A minibinder against a bacterial nucleotidyltransferase domain

How do you hold on to a surface that mixes oily side chains, charges of both signs and exposed backbone? That is the problem posed by our target, a bacterial polymerase beta nucleotidyltransferase domain-containing protein. Every structure and binding effect you will meet here is computed rather than measured.

Here is the target: MILRDKDKQVLTLLFSSINSPIEVIAYGSRVNNTAHEGSDLDLVIRTKNHEPISLSIYSNLVEKIRQSNIPFLVELRDWNTLPTSFHKQIEKNCTIIYSNIN

And here is our starting binder, 68 residues long: SLLEILDRFQRRSPMQAIYLGRAIIANGPSARPVLERLLDRLRDSLGGDPSDREEREELARDLRRALQ

In silico complex, binder last:
């Protein structure tokens, strides 16, 4: 996965503020070796049992990412809003970048 | 507020605004005032980037369905 350690540390700190069980998964160009330094980072967040994520949690994460000093676009999707066919596509080639699930 | 967050993303990252809109729709009827404002903003979007026009139109259709 193409991601600077500095940027991963910023993201890890942001996600660590979430007290409920969540997992954040990277997919797309940064995982499949088609990315460059300025490419978007495509992320999806999901809960432990794929229960709907709180809108307040999701919207706050999106805003905190926007406020960060990460020098490229980080797009965060909610797993539960994706079509099932897209779930399968993500699971084929993805990297877990954060998890607080036991 | 959610509307302020949506506004900031429409200027910088329209796709992130679309993704947030989908989460709001998935949250159900309790978010009706936010859904109505989102639909208004989608209709008021003049000369939006053609690259995400299909996604904006699909979101608008989903919003109208959710508001019926």
């Amino acid at each position: 996965m193409i991601l600077r350690d500095k940027d991963k540390q910023v993201l890890t700190l942001l996600f660590s503020s979430i007290n409920s069980p969540i997992e954040v998964i990277a997919y797309g160009s940064r995982v499949n070796n088609t990315a460059h330094e300025g490419s978007d980072l495509d992320l999806v967040i999901r809960t432990k049992n794929h229960e709907p994520i709180s809108l307040s949690i999701y919207s706050n994460l999106v805003e905190k990412i926007r406020q960060s000093n990460i020098p490229f676009l980080v797009e965060l999707r909610d797993w539960n809003t994706l079509p099932t066919s897209f779930h399968k596509q993500i699971e084929k080639n993805c990297t877990i970048i954060y998890s607080n699930i036991n | 507020s959610l509307l302020e967050i949506l506004d900031r993303f429409q200027r910088r990252s329209p796709m992130q605004a679309i993704y947030l809109g989908r989460a709001i729709i998935a949250n159900g009827p309790s978010a009706r005032p936010v859904l109505e404002r989102l639909l208004d903003r989608l209709r008021d979007s003049l000369g939006g980037d053609p690259s995400d026009r299909e996604e904006r139109e699909e979101l608008a259709r989903d919003l109208r369905r959710a508001l019926q």

The binder's first two helices lie against a target helix carrying L55, Y58, S59, V62, E63 and R66. Its second helix also reaches the neighbouring target strand, around E75 to R77. Each trial makes one substitution in the running best, which for now is the starting design.

Trial 1. The L20R change is predicted to hurt binding. In the binder's second helix, L20 rests against target Y58 and S59, and with arginine there, no reliable bound arrangement emerges. A long, charged side chain probably fits poorly in the space that leucine fills.

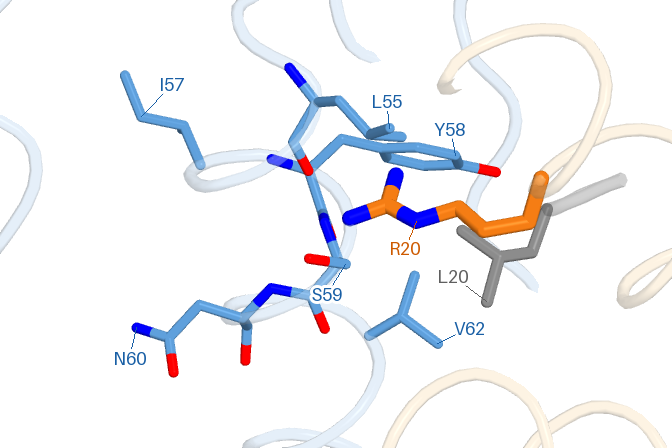
L20R overlaid on the earlier design's pose, with the old side chain gray, the new one orange, and target residues including Y58 and S59 blue. These views use one predicted model apiece and draw its polar contacts as dashes; a bond that most other predictions lack is treated as absent in the text.

Trial 2. Swap in A23R and we expect a weaker binder. Binder A23, a turn further along, touches target Y58. The arginine variant cannot be placed on the target with confidence, so we have no new contacts to explain the loss.

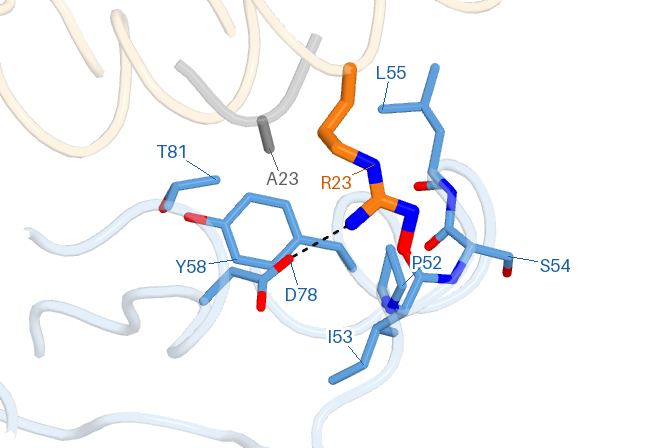
A23R among target residues including I53, L55, Y58 and D78.

Trial 3. Here's what M15V does to this binder: it lowers predicted affinity. M15, in the second helix, only grazes target E75, yet the variant's placement is uncertain. That faint contact explains little, though valine's reluctance to sit in helices may contribute.

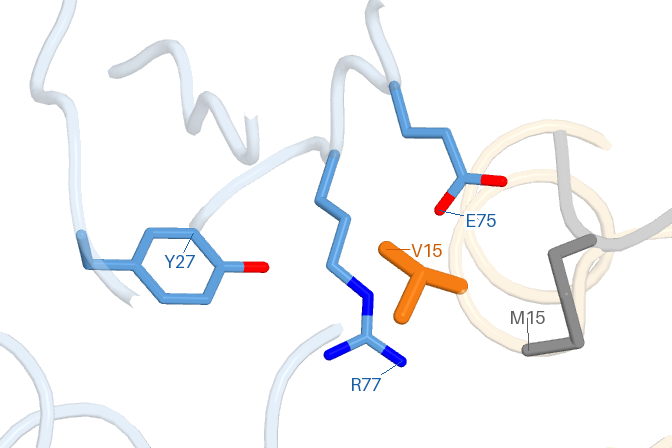
M15V overlaid on the earlier pose, near target Y27, E75 and R77.

Trial 4. Once F9L is in the sequence, computed affinity is higher. In the binder's first helix, leucine meets target V62 and R66 just as phenylalanine does, while elsewhere binder N27 loses touch with target L55. The contacts offer no clear reason for the gain; perhaps the smaller side chain settles more easily. We carry F9L forward.

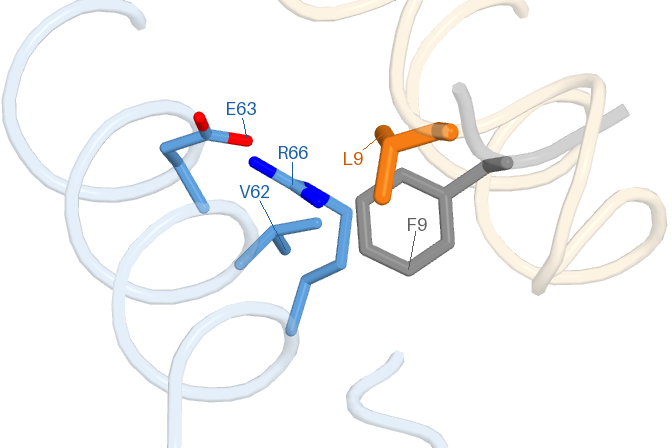
F9L beside target V62, E63 and R66.

Trial 5. The L2F change hurts modelled binding. In the running best, L2, at the start of the first helix, just brushes target L55 and S59. Phenylalanine leans on both more fully, so notice that added contact need not mean a better design.

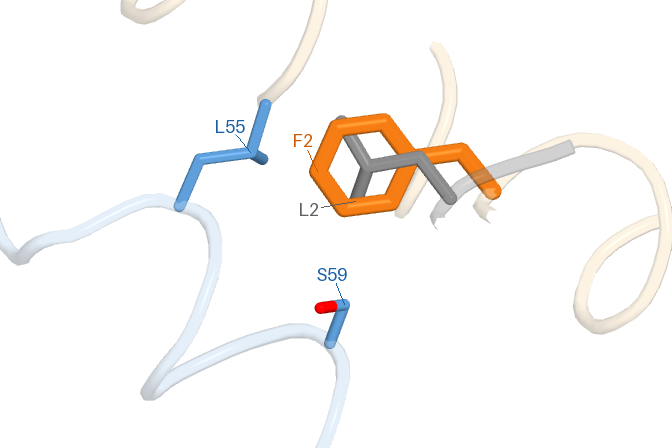
L2F with target L55 and S59.

Trial 6. Swap in Q16I and the binder is predicted to end up far weaker. From the second helix, Q16 hydrogen-bonds to target Y58 and the backbone of target L76, while nestling against V62 and L76. Isoleucine's side chain cannot make those bonds, which may be why the variant finds no convincing pose.

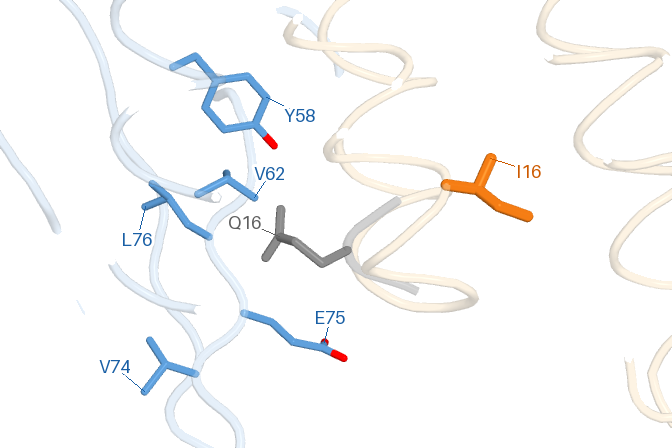
Q16I overlaid on the earlier pose, near target Y58, V62 and L76.

Trial 7. What does R8D do? It lowers the expected affinity. R8, on the binder's first helix, forms a salt bridge with target E63 but lies against the positive target R66. Aspartate reverses this, pairing with R66 and sitting near the negative E63. Either charge meets a like-charged neighbour, and arginine seems the better compromise.

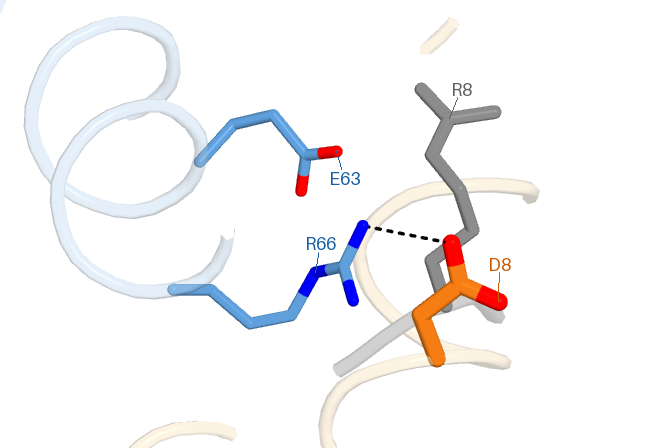
R8D facing target E63 and R66.

Trial 8. Once P29Y is in the sequence, predicted affinity is essentially unchanged. P29 sits in a binder loop with no lasting hold on the target. Tyrosine reaches target L55, but this peripheral contact apparently adds little, and the running best keeps proline.

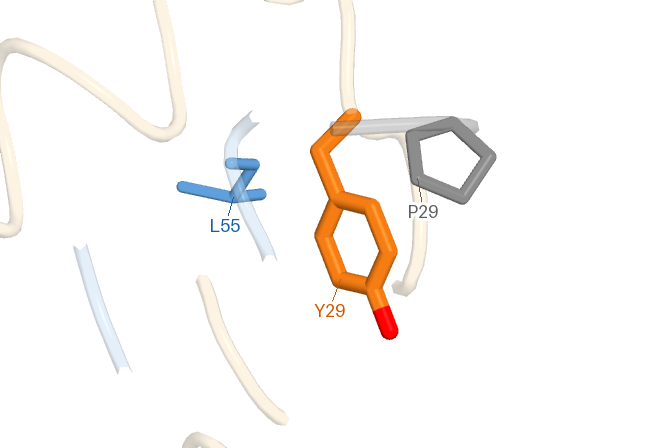
P29Y near target L55, with the old binder overlaid on the new pose.

Trial 9. The A23R change, now made alongside L9, is predicted to help binding. Where alanine touches only target Y58, arginine lies along target L55, Y58, D78 and T81, forms a salt bridge with D78 and hydrogen-bonds to the backbone of I53. Binder N27 also regains target L55. These contacts plausibly supply the gain, but remember that the same substitution loses in trial 2. The backgrounds differ only by F9L, so context seems to matter, although the contacts don't show how. R23 joins the running best.

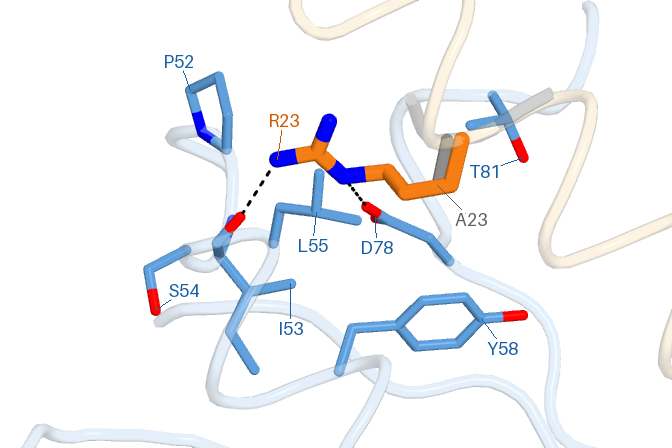
A23R with target I53, L55, Y58, D78 and T81.

Trial 10. Swap in L20P and the prediction is a much weaker binder. Leucine's fit against target Y58 and S59 gives way to an uncertain pose. Proline lacks the backbone hydrogen that a helix needs, so it may distort the second helix as well as remove packing.

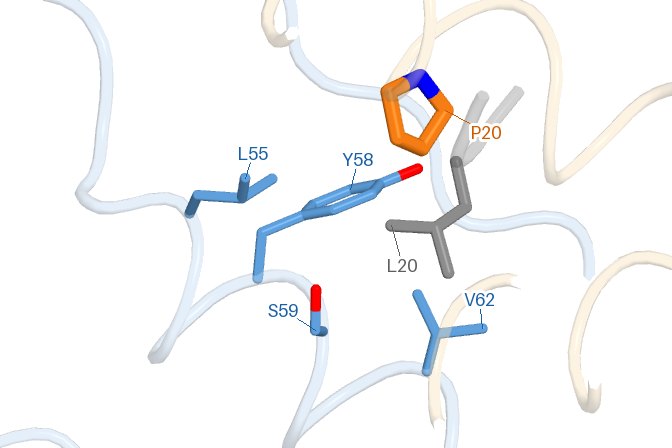
L20P beside target L55, Y58, S59 and V62.

Trial 11. Here's what I5S does: it sharply lowers computed affinity. I5, in the binder's first helix, sits against target S59 and E63, whereas serine hardly reaches E63. The likely cost is lost nonpolar bulk, since even polar target residues have carbon atoms to cover.

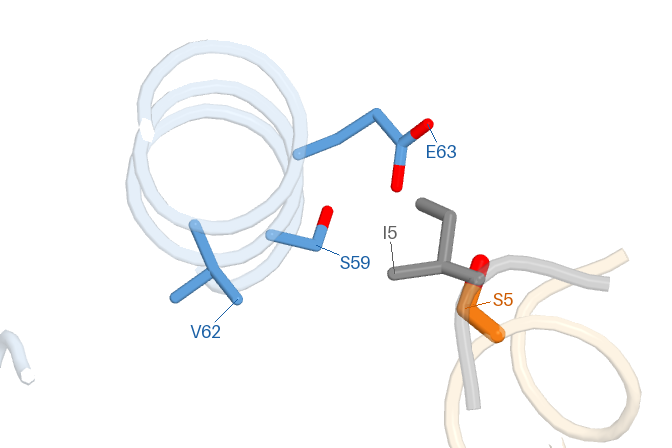
I5S opposite target S59, V62 and E63.

Trial 12. Once L20V is in the sequence, modelled affinity is far lower. Valine is still hydrophobic, yet no dependable pose replaces the one with leucine against target Y58 and S59. Taken with arginine and proline, this suggests that the position needs leucine's reach, shape and comfort in a helix.

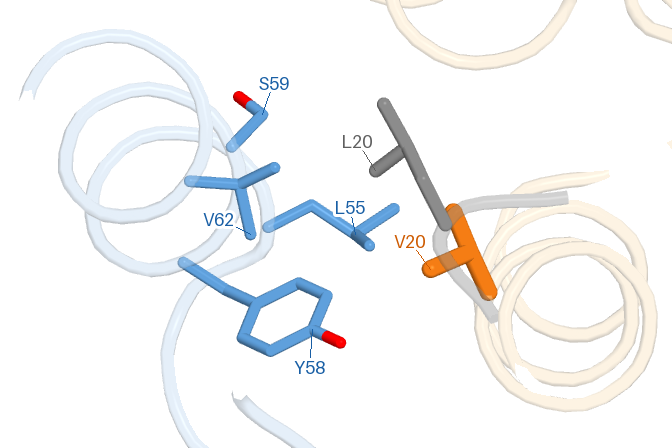
L20V near target L55, Y58, S59 and V62.

Trial 13. The R23G change is expected to hurt binding badly. Glycine has no side chain to pair with target D78, reach the I53 backbone or cover Y58, and the variant's position is unresolved. Its flexibility may also loosen the binder's second helix.

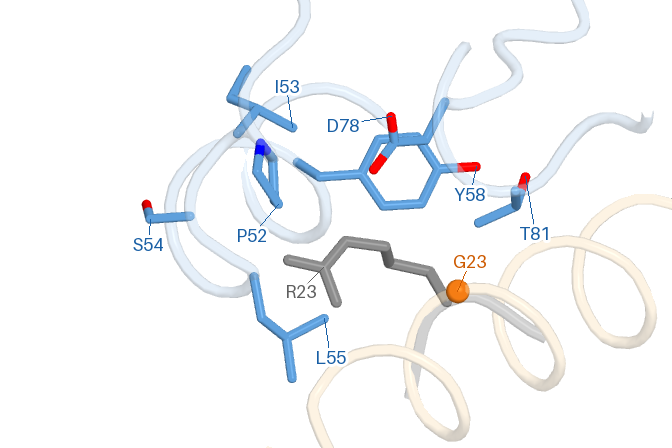
R23G overlaid on the earlier pose, with target I53, Y58, D78 and T81.

Trial 14. Swap in N27E and we get a stronger predicted binder. At the end of the binder's second helix, asparagine and glutamate both lie against target L55, and no new salt bridge to the target appears. The contacts leave the gain unexplained, though glutamate's greater liking for helices could help. We keep E27.

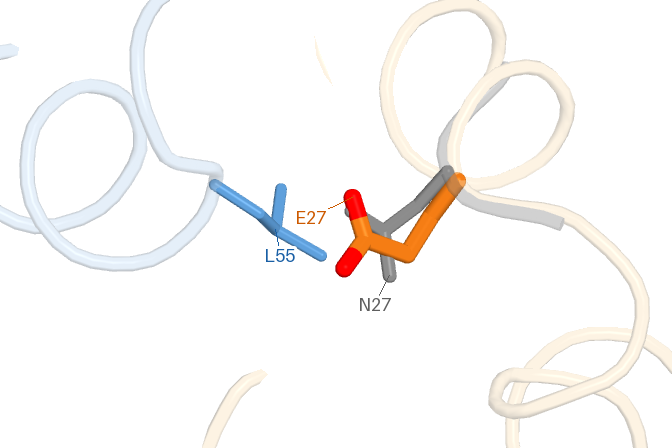
N27E next to target L55.

Trial 15. Here's what I5H does to this binder: it lowers predicted affinity. Histidine keeps isoleucine's contacts with target S59 and E63, adds V62 and hydrogen-bonds to E63, but binder L2 loses target L55. Considering serine too, we can infer that binder position 5 prefers nonpolar bulk to a polar side chain.

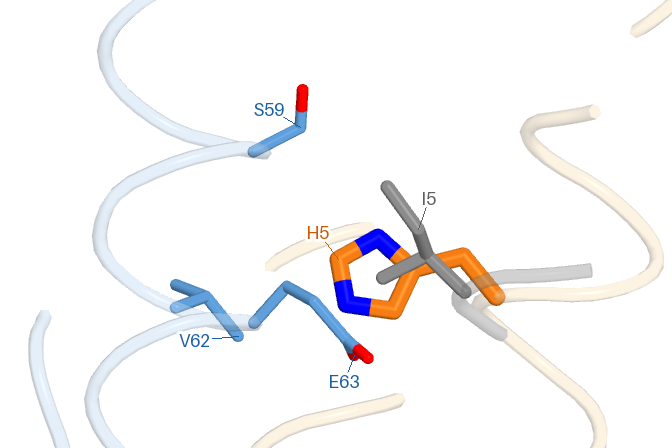
I5H alongside target S59, V62 and E63.

Trial 16. Once Q16L is in the sequence, expected affinity is much lower. Leucine is close to glutamine in size, but its side chain cannot hydrogen-bond to target Y58 or the L76 backbone, and no trustworthy pose results. As with isoleucine, losing the amide is the likely cause.

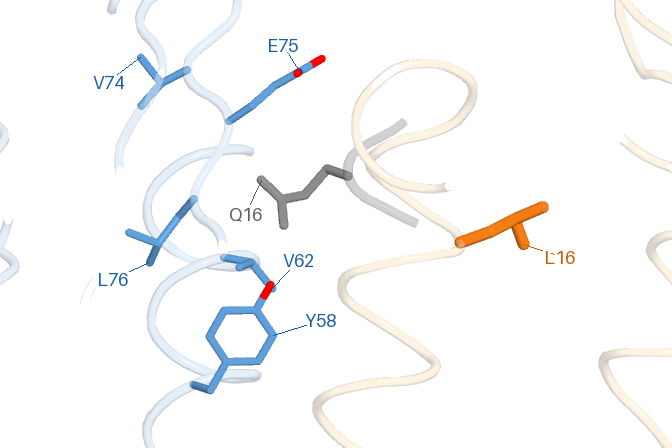
Q16L overlaid on the earlier pose, beside target Y58, V62 and L76.

The best design of the series carries F9L, A23R and N27E. It is predicted to bind far better than the start, and its interface is modelled with confidence.

Here is its sequence: SLLEILDRLQRRSPMQAIYLGRRIIAEGPSARPVLERLLDRLRDSLGGDPSDREEREELARDLRRALQ

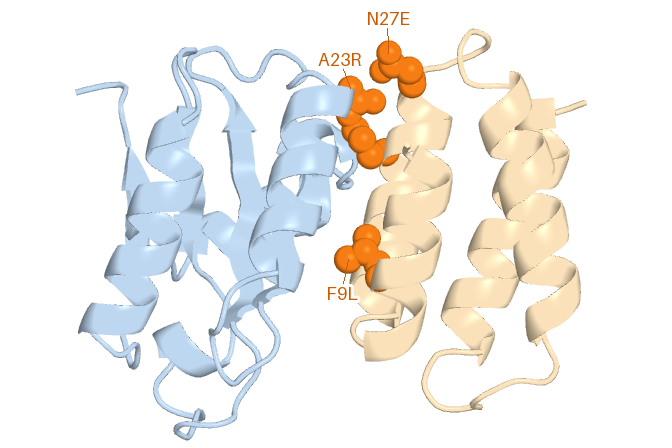
The whole final complex, with the target pale blue, the binder pale orange, and the side chains changed by F9L, A23R and N27E as orange spheres.

So what does this target want? On the binder's second helix, the predictions favor glutamine at 16, hydrogen-bonding to target Y58 and the L76 backbone, and leucine at 20, fitted against target Y58 and S59. With leucine at binder position 9, they also favor arginine at 23, reaching target D78 and the I53 backbone. Glutamate is preferred to asparagine at binder position 27, and methionine to valine at 15. Binder Y19 rests on target E75 and R77, and binder I24 on target L55, but neither is varied here.

On the binder's first helix, the predictions favor aliphatic side chains, with leucine at 2 and 9 and isoleucine at 5, plus arginine at 8 to pair with target E63. They argue against phenylalanine at 2 or 9, polar residues at 5 and aspartate at 8. The largest predicted penalties, and so the changes most worth avoiding, come from shrinking binder position 5 to serine, trading the amide at 16 for a hydrocarbon, putting valine or proline at 20, and stripping 23 down to glycine.